# A minibinder against a CRAL-TRIO domain-containing protein

The starting design was a 68-residue minibinder, three helices and a short tail, set against a CRAL-TRIO domain-containing protein from Schizophora. All structures and binding changes described here were predicted, not measured.

Target sequence: MTPQIRPLSANLQRIAIEELNEVPERLDADIETLRTWLKQQPHLRARIDDQFLVAFLRGCKFSLEKAKSKLDKFYTLRTRYPDFYTIRDVDSQRLHELLRLGVGLRLPRPLHDDGPRIIYVRPGSYAADKYTFEEIMGVSHALSALSLQHDDYAVIYGCLLILDFSGYTAAHLLQFTPSIVKKMSVFAEEAMPIRDKGRHMINTNAVFERGFNLMHSLLPAKEQSRISVHGSNLESLYKHIPQKYLPTHLGGEQGTIEELKQQTWDIFTEQREYLRAEANYGVDETLRPAGQSCDYESIFGVDGSFRKLDFD

Starting binder sequence: MSEKEKYEKRFEEALEEVIEKLEEEKARGNDDLFKALDDIIDELPDDVRENVRALFQLIIYFAGNDDN

Predicted complex (target, then binder):
Amino acid sequence: MTPQIRPLSANLQRIAIEELNEVPERLDADIETLRTWLKQQPHLRARIDDQFLVAFLRGCKFSLEKAKSKLDKFYTLRTRYPDFYTIRDVDSQRLHELLRLGVGLRLPRPLHDDGPRIIYVRPGSYAADKYTFEEIMGVSHALSALSLQHDDYAVIYGCLLILDFSGYTAAHLLQFTPSIVKKMSVFAEEAMPIRDKGRHMINTNAVFERGFNLMHSLLPAKEQSRISVHGSNLESLYKHIPQKYLPTHLGGEQGTIEELKQQTWDIFTEQREYLRAEANYGVDETLRPAGQSCDYESIFGVDGSFRKLDFD
Amino acid sequence: MSEKEKYEKRFEEALEEVIEKLEEEKARGNDDLFKALDDIIDELPDDVRENVRALFQLIIYFAGNDDN
Repeated sequence: MTPQIRPLSANLQRIAIEELNEVPERLDADIETLRTWLKQQPHLRARIDDQFLVAFLRGCKFSLEKAKSKLDKFYTLRTRYPDFYTIRDVDSQRLHELLRLGVGLRLPRPLHDDGPRIIYVRPGSYAADKYTFEEIMGVSHALSALSLQHDDYAVIYGCLLILDFSGYTAAHLLQFTPSIVKKMSVFAEEAMPIRDKGRHMINTNAVFERGFNLMHSLLPAKEQSRISVHGSNLESLYKHIPQKYLPTHLGGEQGTIEELKQQTWDIFTEQREYLRAEANYGVDETLRPAGQSCDYESIFGVDGSFRKLDFD
Repeated sequence: MSEKEKYEKRFEEALEEVIEKLEEEKARGNDDLFKALDDIIDELPDDVRENVRALFQLIIYFAGNDDN
């Protein structure tokens, strides 16, 4: 029985085998094992199509237990906090306004044409007195989850972030809370099967750079190597991401901001019914087997203390 | 200067103070810098304290590890 999934290019298939532990001869059986497990979870109403399931297997490096855990958390968090993790109404004018802001923009070419998906994020590109960070993140998380359906480079190679702080102000930062930070972190680490391949921050100010460098020096050396602050120095950025893979205003060939916003709108339009169907999936906690629940209210009720951020 | 601009200036000055004090603690060889950060932020005036905390939370989130 052949799974109904997109065929991979030779290079993507090699990476899936060599780095993600995919065994092509076992792929059908691996997918069916995960599907069978999902059907046995009375609290979960999950998507079970081959393409969705293979994205979780690949993102979890074919660890079945990790894929099961992420699937449960993916739907649990999206059911419990839908405004932060999903699009609730694909027809709303507010959603369409948020999409047109273009805070997070998918670049059309992966790094080196055979590498991570590049996501260009503009945290200062919304009017902080008109929009909340929470609703910005709801759209961003929903579009990121949508990439599981259509973006094999994001799933197999991971994502590389460019964070452009142009226009970022204290007013944007004042919307930030400890609970929001924890919700972002838990979803990225424990629910999404897309790996973070690095972060590049540009157009930062000197105070931010000093604070960042200080905090960065407190991290284990492994974590330090994935993160770079370039300030306004584009030549420093180009050493990591060749210029042609960047948007036009950064000297590249990946399009203008308005062209990238249009691409986001085109993806949304093509996937509108897929997103509408998300309302059919989720978690019914009353059906969860005893002893399996996670107390997210306690987890997200954390104070802002930094002494709890060491790795012990 | 508007009230918004006055607040933003106080906020930036508070950020500078936290960074300078934490750099001093690092230079002294304090090996519990996250506790020092909490203690320094706790000393800030009420009107900036939580917003300075939010910035450092944002910085740590973007500087943090994602081993999924």

Binder helix 3 lay along a largely hydrophobic surface that included target Leu173, Phe176, Phe208 and Met215. Helix 1 formed salt bridges with target Arg210, while helix 2 gathered around target Phe306 and Arg307.

## Trial 1: p.Phe11Met, p.Asn68Gln

With p.Phe11Met and p.Asn68Gln, computed binding held level, and the start remained the running best. Binder position 11, in helix 1, lost its contact with target Leu173, and the last tail residue gave up its hydrogen bonds to the target backbone. These interactions apparently mattered little.

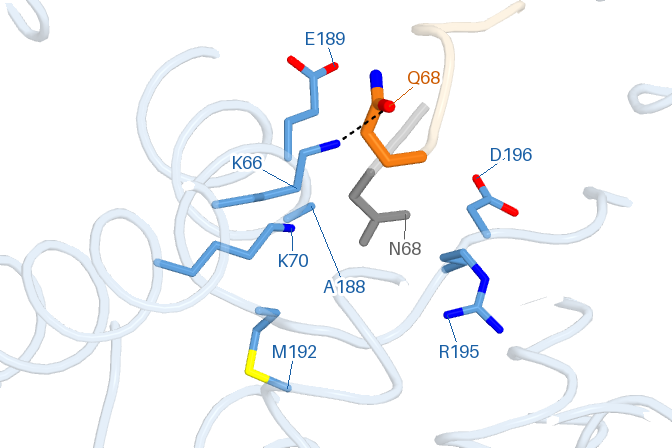
The p.Asn68Gln site, with the old side chain in gray, the new in orange, and target residues including Ala188, Met192 and Arg195 in blue. In every panel, a dashed line is a polar contact in that particular model; the text counts only contacts that most of the models share.

## Trial 2: p.Glu8Arg, p.Leu37Ala, p.Ala54Asp

Together, p.Glu8Arg, p.Leu37Ala and p.Ala54Asp were expected to hurt and were dropped. The variant could not be placed reliably, leaving only the old contacts as clues. Binder Leu37 had rested on target Met215 and Phe306, and binder Ala54 on target Phe176. Lost hydrophobic bulk or a buried charge may have been responsible.

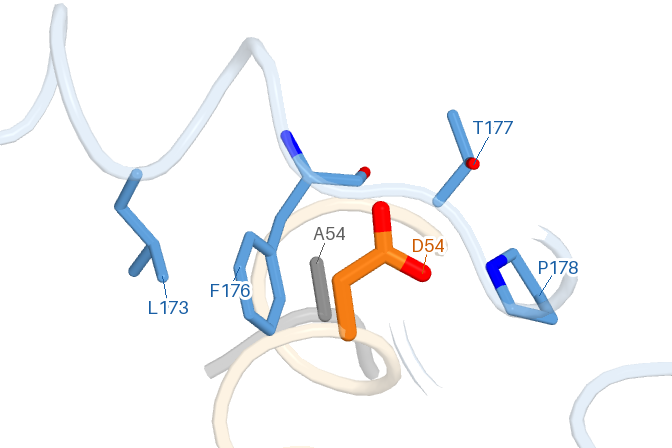
The p.Ala54Asp site, overlaid on the earlier pose, near target Leu173, Phe176 and Pro178.

## Trial 3: p.Asn65Phe

Computed binding went up with p.Asn65Phe, which entered the running best. In the binder's tail, asparagine had only grazed charged target residues, whereas phenylalanine settled against target Leu219 and Phe311. Covering this hydrophobic patch probably supplied the gain.

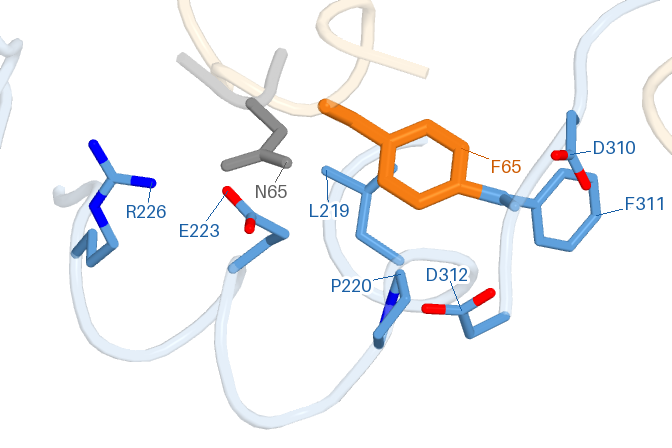
The p.Asn65Phe site with target Leu219, Glu223, Arg226 and Phe311.

## Trial 4: p.Asp38Phe, p.Phe65Asn

Pairing p.Asp38Phe with the reversion p.Phe65Asn sent computed binding down, so neither was kept. In helix 2, binder Asp38 had made hydrogen bonds around target Ser305 and a salt bridge with target Arg307; phenylalanine found no lasting partner there. The reversion also removed the tail's aromatic packing, so the separate cost of losing aspartate remained unknown.

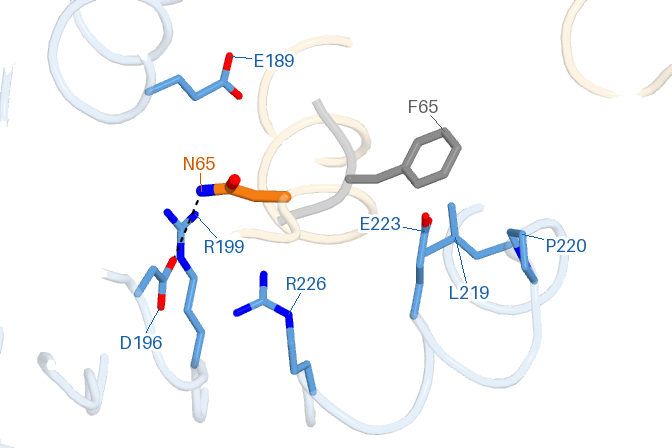
The p.Phe65Asn site with target Leu219, Glu223 and Arg226.

## Trial 5: p.Phe62Leu

The mutation p.Phe62Leu was expected to help and was carried forward. This helix 3 position stayed against target Met201 but exchanged target Leu163 for Phe165 and Phe208. A smaller, branched hydrophobe may have fitted more comfortably than a rigid ring.

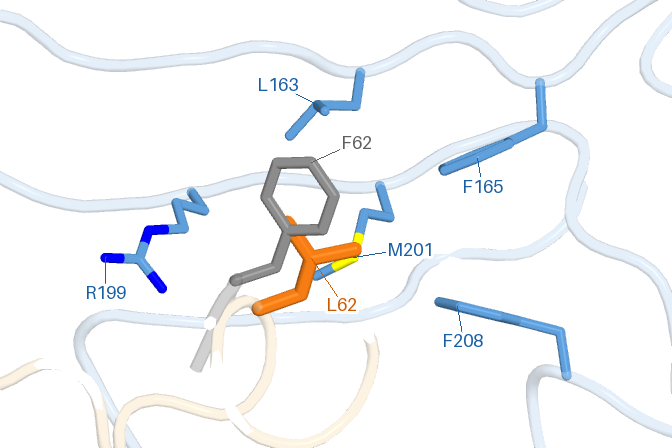
The p.Phe62Leu site among target Leu163, Phe165, Met201 and Phe208.

## Trial 6: p.Asp67Leu

After p.Asp67Leu, computed binding went up, giving a new running best. The tail aspartate had merely brushed target Glu189. Leucine reached target Val181, Ser185 and Leu309, and its backbone hydrogen-bonded to that serine. It plausibly gave the tail another nonpolar anchor.

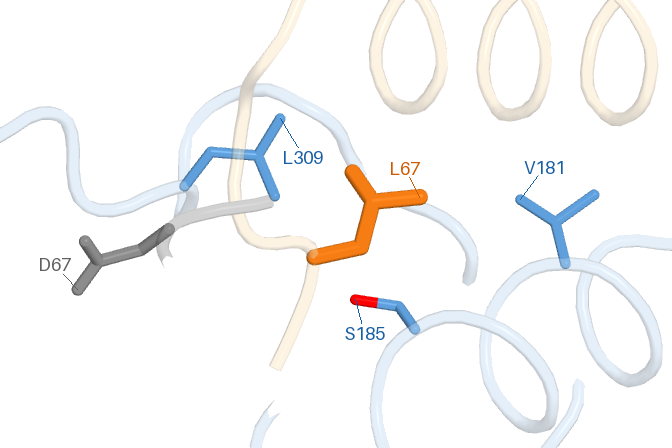
The p.Asp67Leu site, with the old binder overlaid on the new pose, beside target Val181, Ser185 and Leu309.

## Trial 7: p.Ala63Arg, p.Asn68Ser

Computed binding went down with p.Ala63Arg and p.Asn68Ser, and both were discarded. Binder Ala63, in helix 3, had nestled against target Phe212, Met215 and His216. Arginine hydrogen-bonded to that histidine, but helix 1 lost packing against target Leu174 and Leu214, perhaps because the added bulk shifted the binder. Binder Ser68 made no persistent contact, and neither mutation was tested alone.

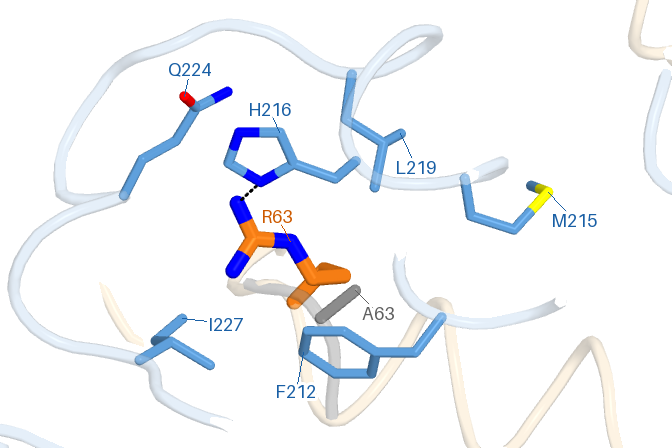
The p.Ala63Arg site with target Phe212, Met215, His216 and Leu219.

## Trial 8: p.Ala63Phe

On its own, p.Ala63Phe drove computed binding sharply down, so alanine stayed. The ring reached additional target residues, Met201, Leu219 and Ile227, yet binder Leu62 parted from target Phe208 and binder Ala54 from target Pro178. The likely cause was crowding: a side chain can gain contacts while unseating its helix.

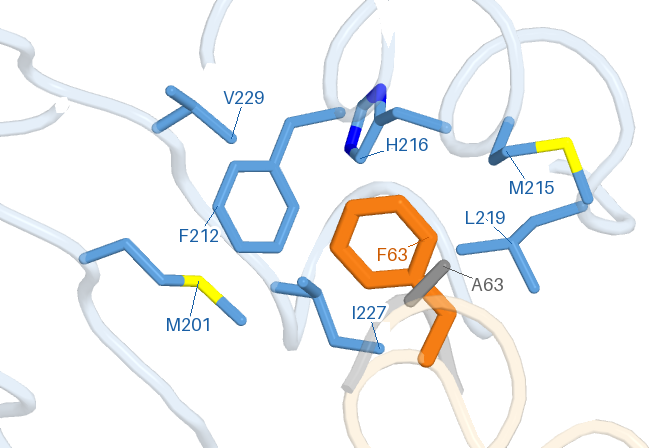
The p.Ala63Phe site with target Met201, Phe212, His216 and Ile227.

## Trial 9: p.Phe56Met, p.Asp66Lys

The combination of p.Phe56Met and p.Asp66Lys was expected to help and joined the running best. In helix 3, methionine preserved the contact with target Phe306. In the tail, lysine replaced a like-charge encounter with target Glu189 by a salt bridge. Relief of repulsion was a plausible explanation, although the two effects were not separated.

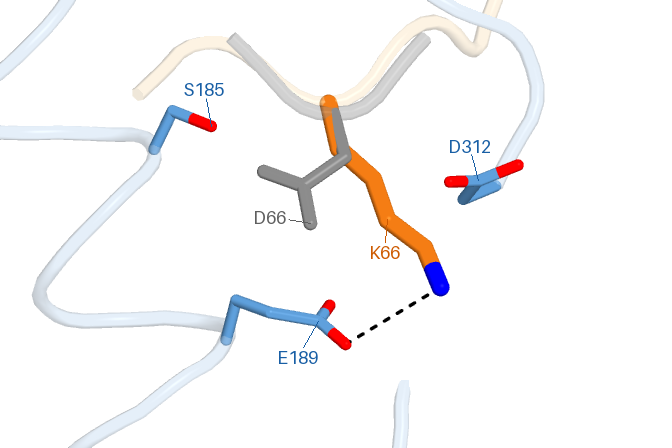
The p.Asp66Lys site with target Ser185, Glu189 and Asp312.

## Trial 10: p.Ile19Val, p.Leu55Ala, p.Gln57Met

With p.Ile19Val, p.Leu55Ala and p.Gln57Met, computed binding went up, and all three were retained. Though smaller, binder Val19 still met target Arg210 and Gly211, and binder Ala55 still met target Leu173. Binder Met57, in helix 3, traded a hydrogen bond for broader packing that added target Lys182, Gly304 and Leu309. That trade may have suited this largely nonpolar site, but the gain belonged to the set.

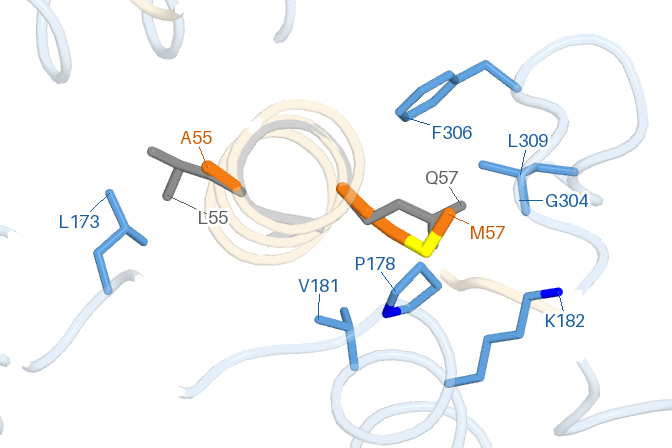
The p.Gln57Met and p.Leu55Ala sites with target Leu173, Val181, Phe306 and Leu309.

## Trial 11: p.Glu12Lys, p.Val19Ser, p.Gly64Asp

The set p.Glu12Lys, p.Val19Ser and p.Gly64Asp was expected to hurt and was left behind. In helix 1, binder Lys12 stayed on target Ala170, while binder Ser19 lost touch with target Gly211. Binder Asp64, at the base of the tail, formed salt bridges with target Arg199 and Arg226. Losing valine's nonpolar surface or glycine's flexibility may have outweighed those bridges.

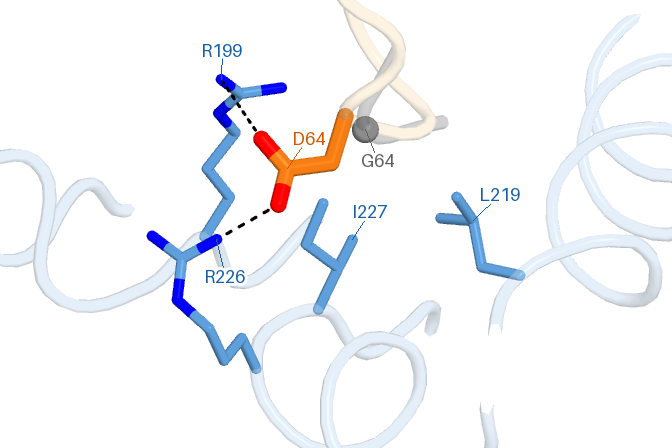
The p.Gly64Asp site with target Arg199, Arg226 and Ile227.

## Trial 12: p.Ala27Glu, p.Lys66Ser

Introducing p.Ala27Glu and p.Lys66Ser left computed binding about the same, and the running best stood. Binder position 27 engaged nothing on the target in either form. Binder Lys66, by then touching target Glu189 and Asp312 without a salt bridge, gave way to a serine that hardly met the surface. Avoiding an acid here may have mattered more than supplying a positive charge.

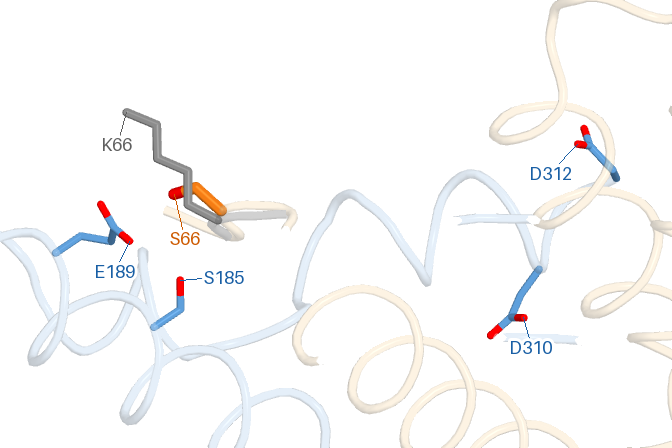
The p.Lys66Ser site with target Ser185, Glu189 and Asp312.

## Trial 13: p.Phe65Tyr

The mutation p.Phe65Tyr was expected to be roughly neutral and was not adopted. Tyrosine kept the tail against target Met215, Leu219 and Phe311 and hydrogen-bonded to the methionine's backbone, but lost target Leu218. The shared aromatic ring seemed to be what counted.

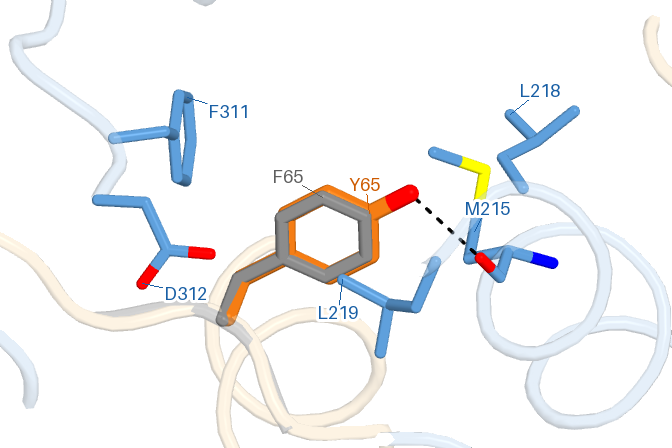
The p.Phe65Tyr site with target Met215, Leu218, Leu219 and Phe311.

## Trial 14: p.Lys4Glu, p.Glu23Gly, p.Ala63Glu

Computed binding went far down with p.Lys4Glu, p.Glu23Gly and p.Ala63Glu, and none was kept. Binder position 4 had been peripheral. Binder Gly23 removed a salt bridge with target Arg210 and may have destabilized helix 1. Binder Glu63 hydrogen-bonded to target His216 but again enlarged an apparently confined position. The loss could not be assigned to one mutation.

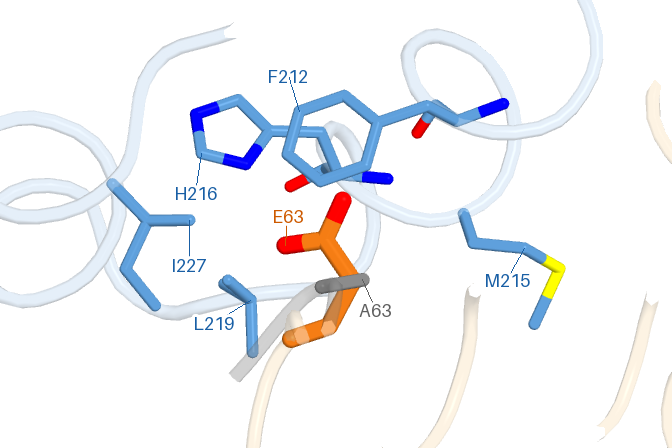
The p.Ala63Glu site with target Phe212, Met215, His216 and Leu219.

## The best design and what the predictions favored

The best design came from trial 10, with predicted binding far above that of the start. It carried p.Ile19Val, p.Leu55Ala, p.Phe56Met, p.Gln57Met, p.Phe62Leu, p.Asn65Phe, p.Asp66Lys and p.Asp67Leu.

Final binder sequence: MSEKEKYEKRFEEALEEVVEKLEEEKARGNDDLFKALDDIIDELPDDVRENVRAAMMLIIYLAGFKLN

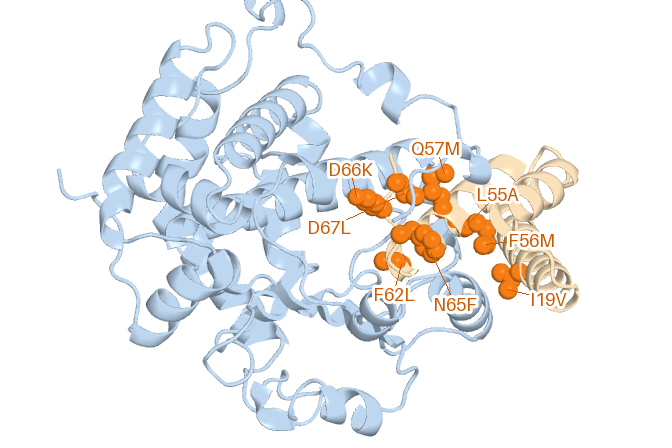
The final complex, with the target pale blue, the binder pale orange and side chains that differ from the start as orange spheres.

The predictions favored a closely fitting, hydrophobic helix 3 followed by an anchored tail. Single mutations gave the clearest guidance for the binder: leucine over phenylalanine at 62, a small alanine at 63, an aromatic ring at 65 against target Leu219 and Phe311, and leucine at 67 against target Val181 and Leu309.

Grouped mutations gave more tentative support to methionine at binder position 57, nonpolar residues at 19, 37 and 54, and a non-acidic residue at 66. They also argued for keeping binder Glu23 opposite target Arg210, and binder Asp38 beside target Ser305. Above all, the predictions disfavored bulk at binder position 63, where every variant with a larger side chain fared worse, whether basic, acidic or aromatic.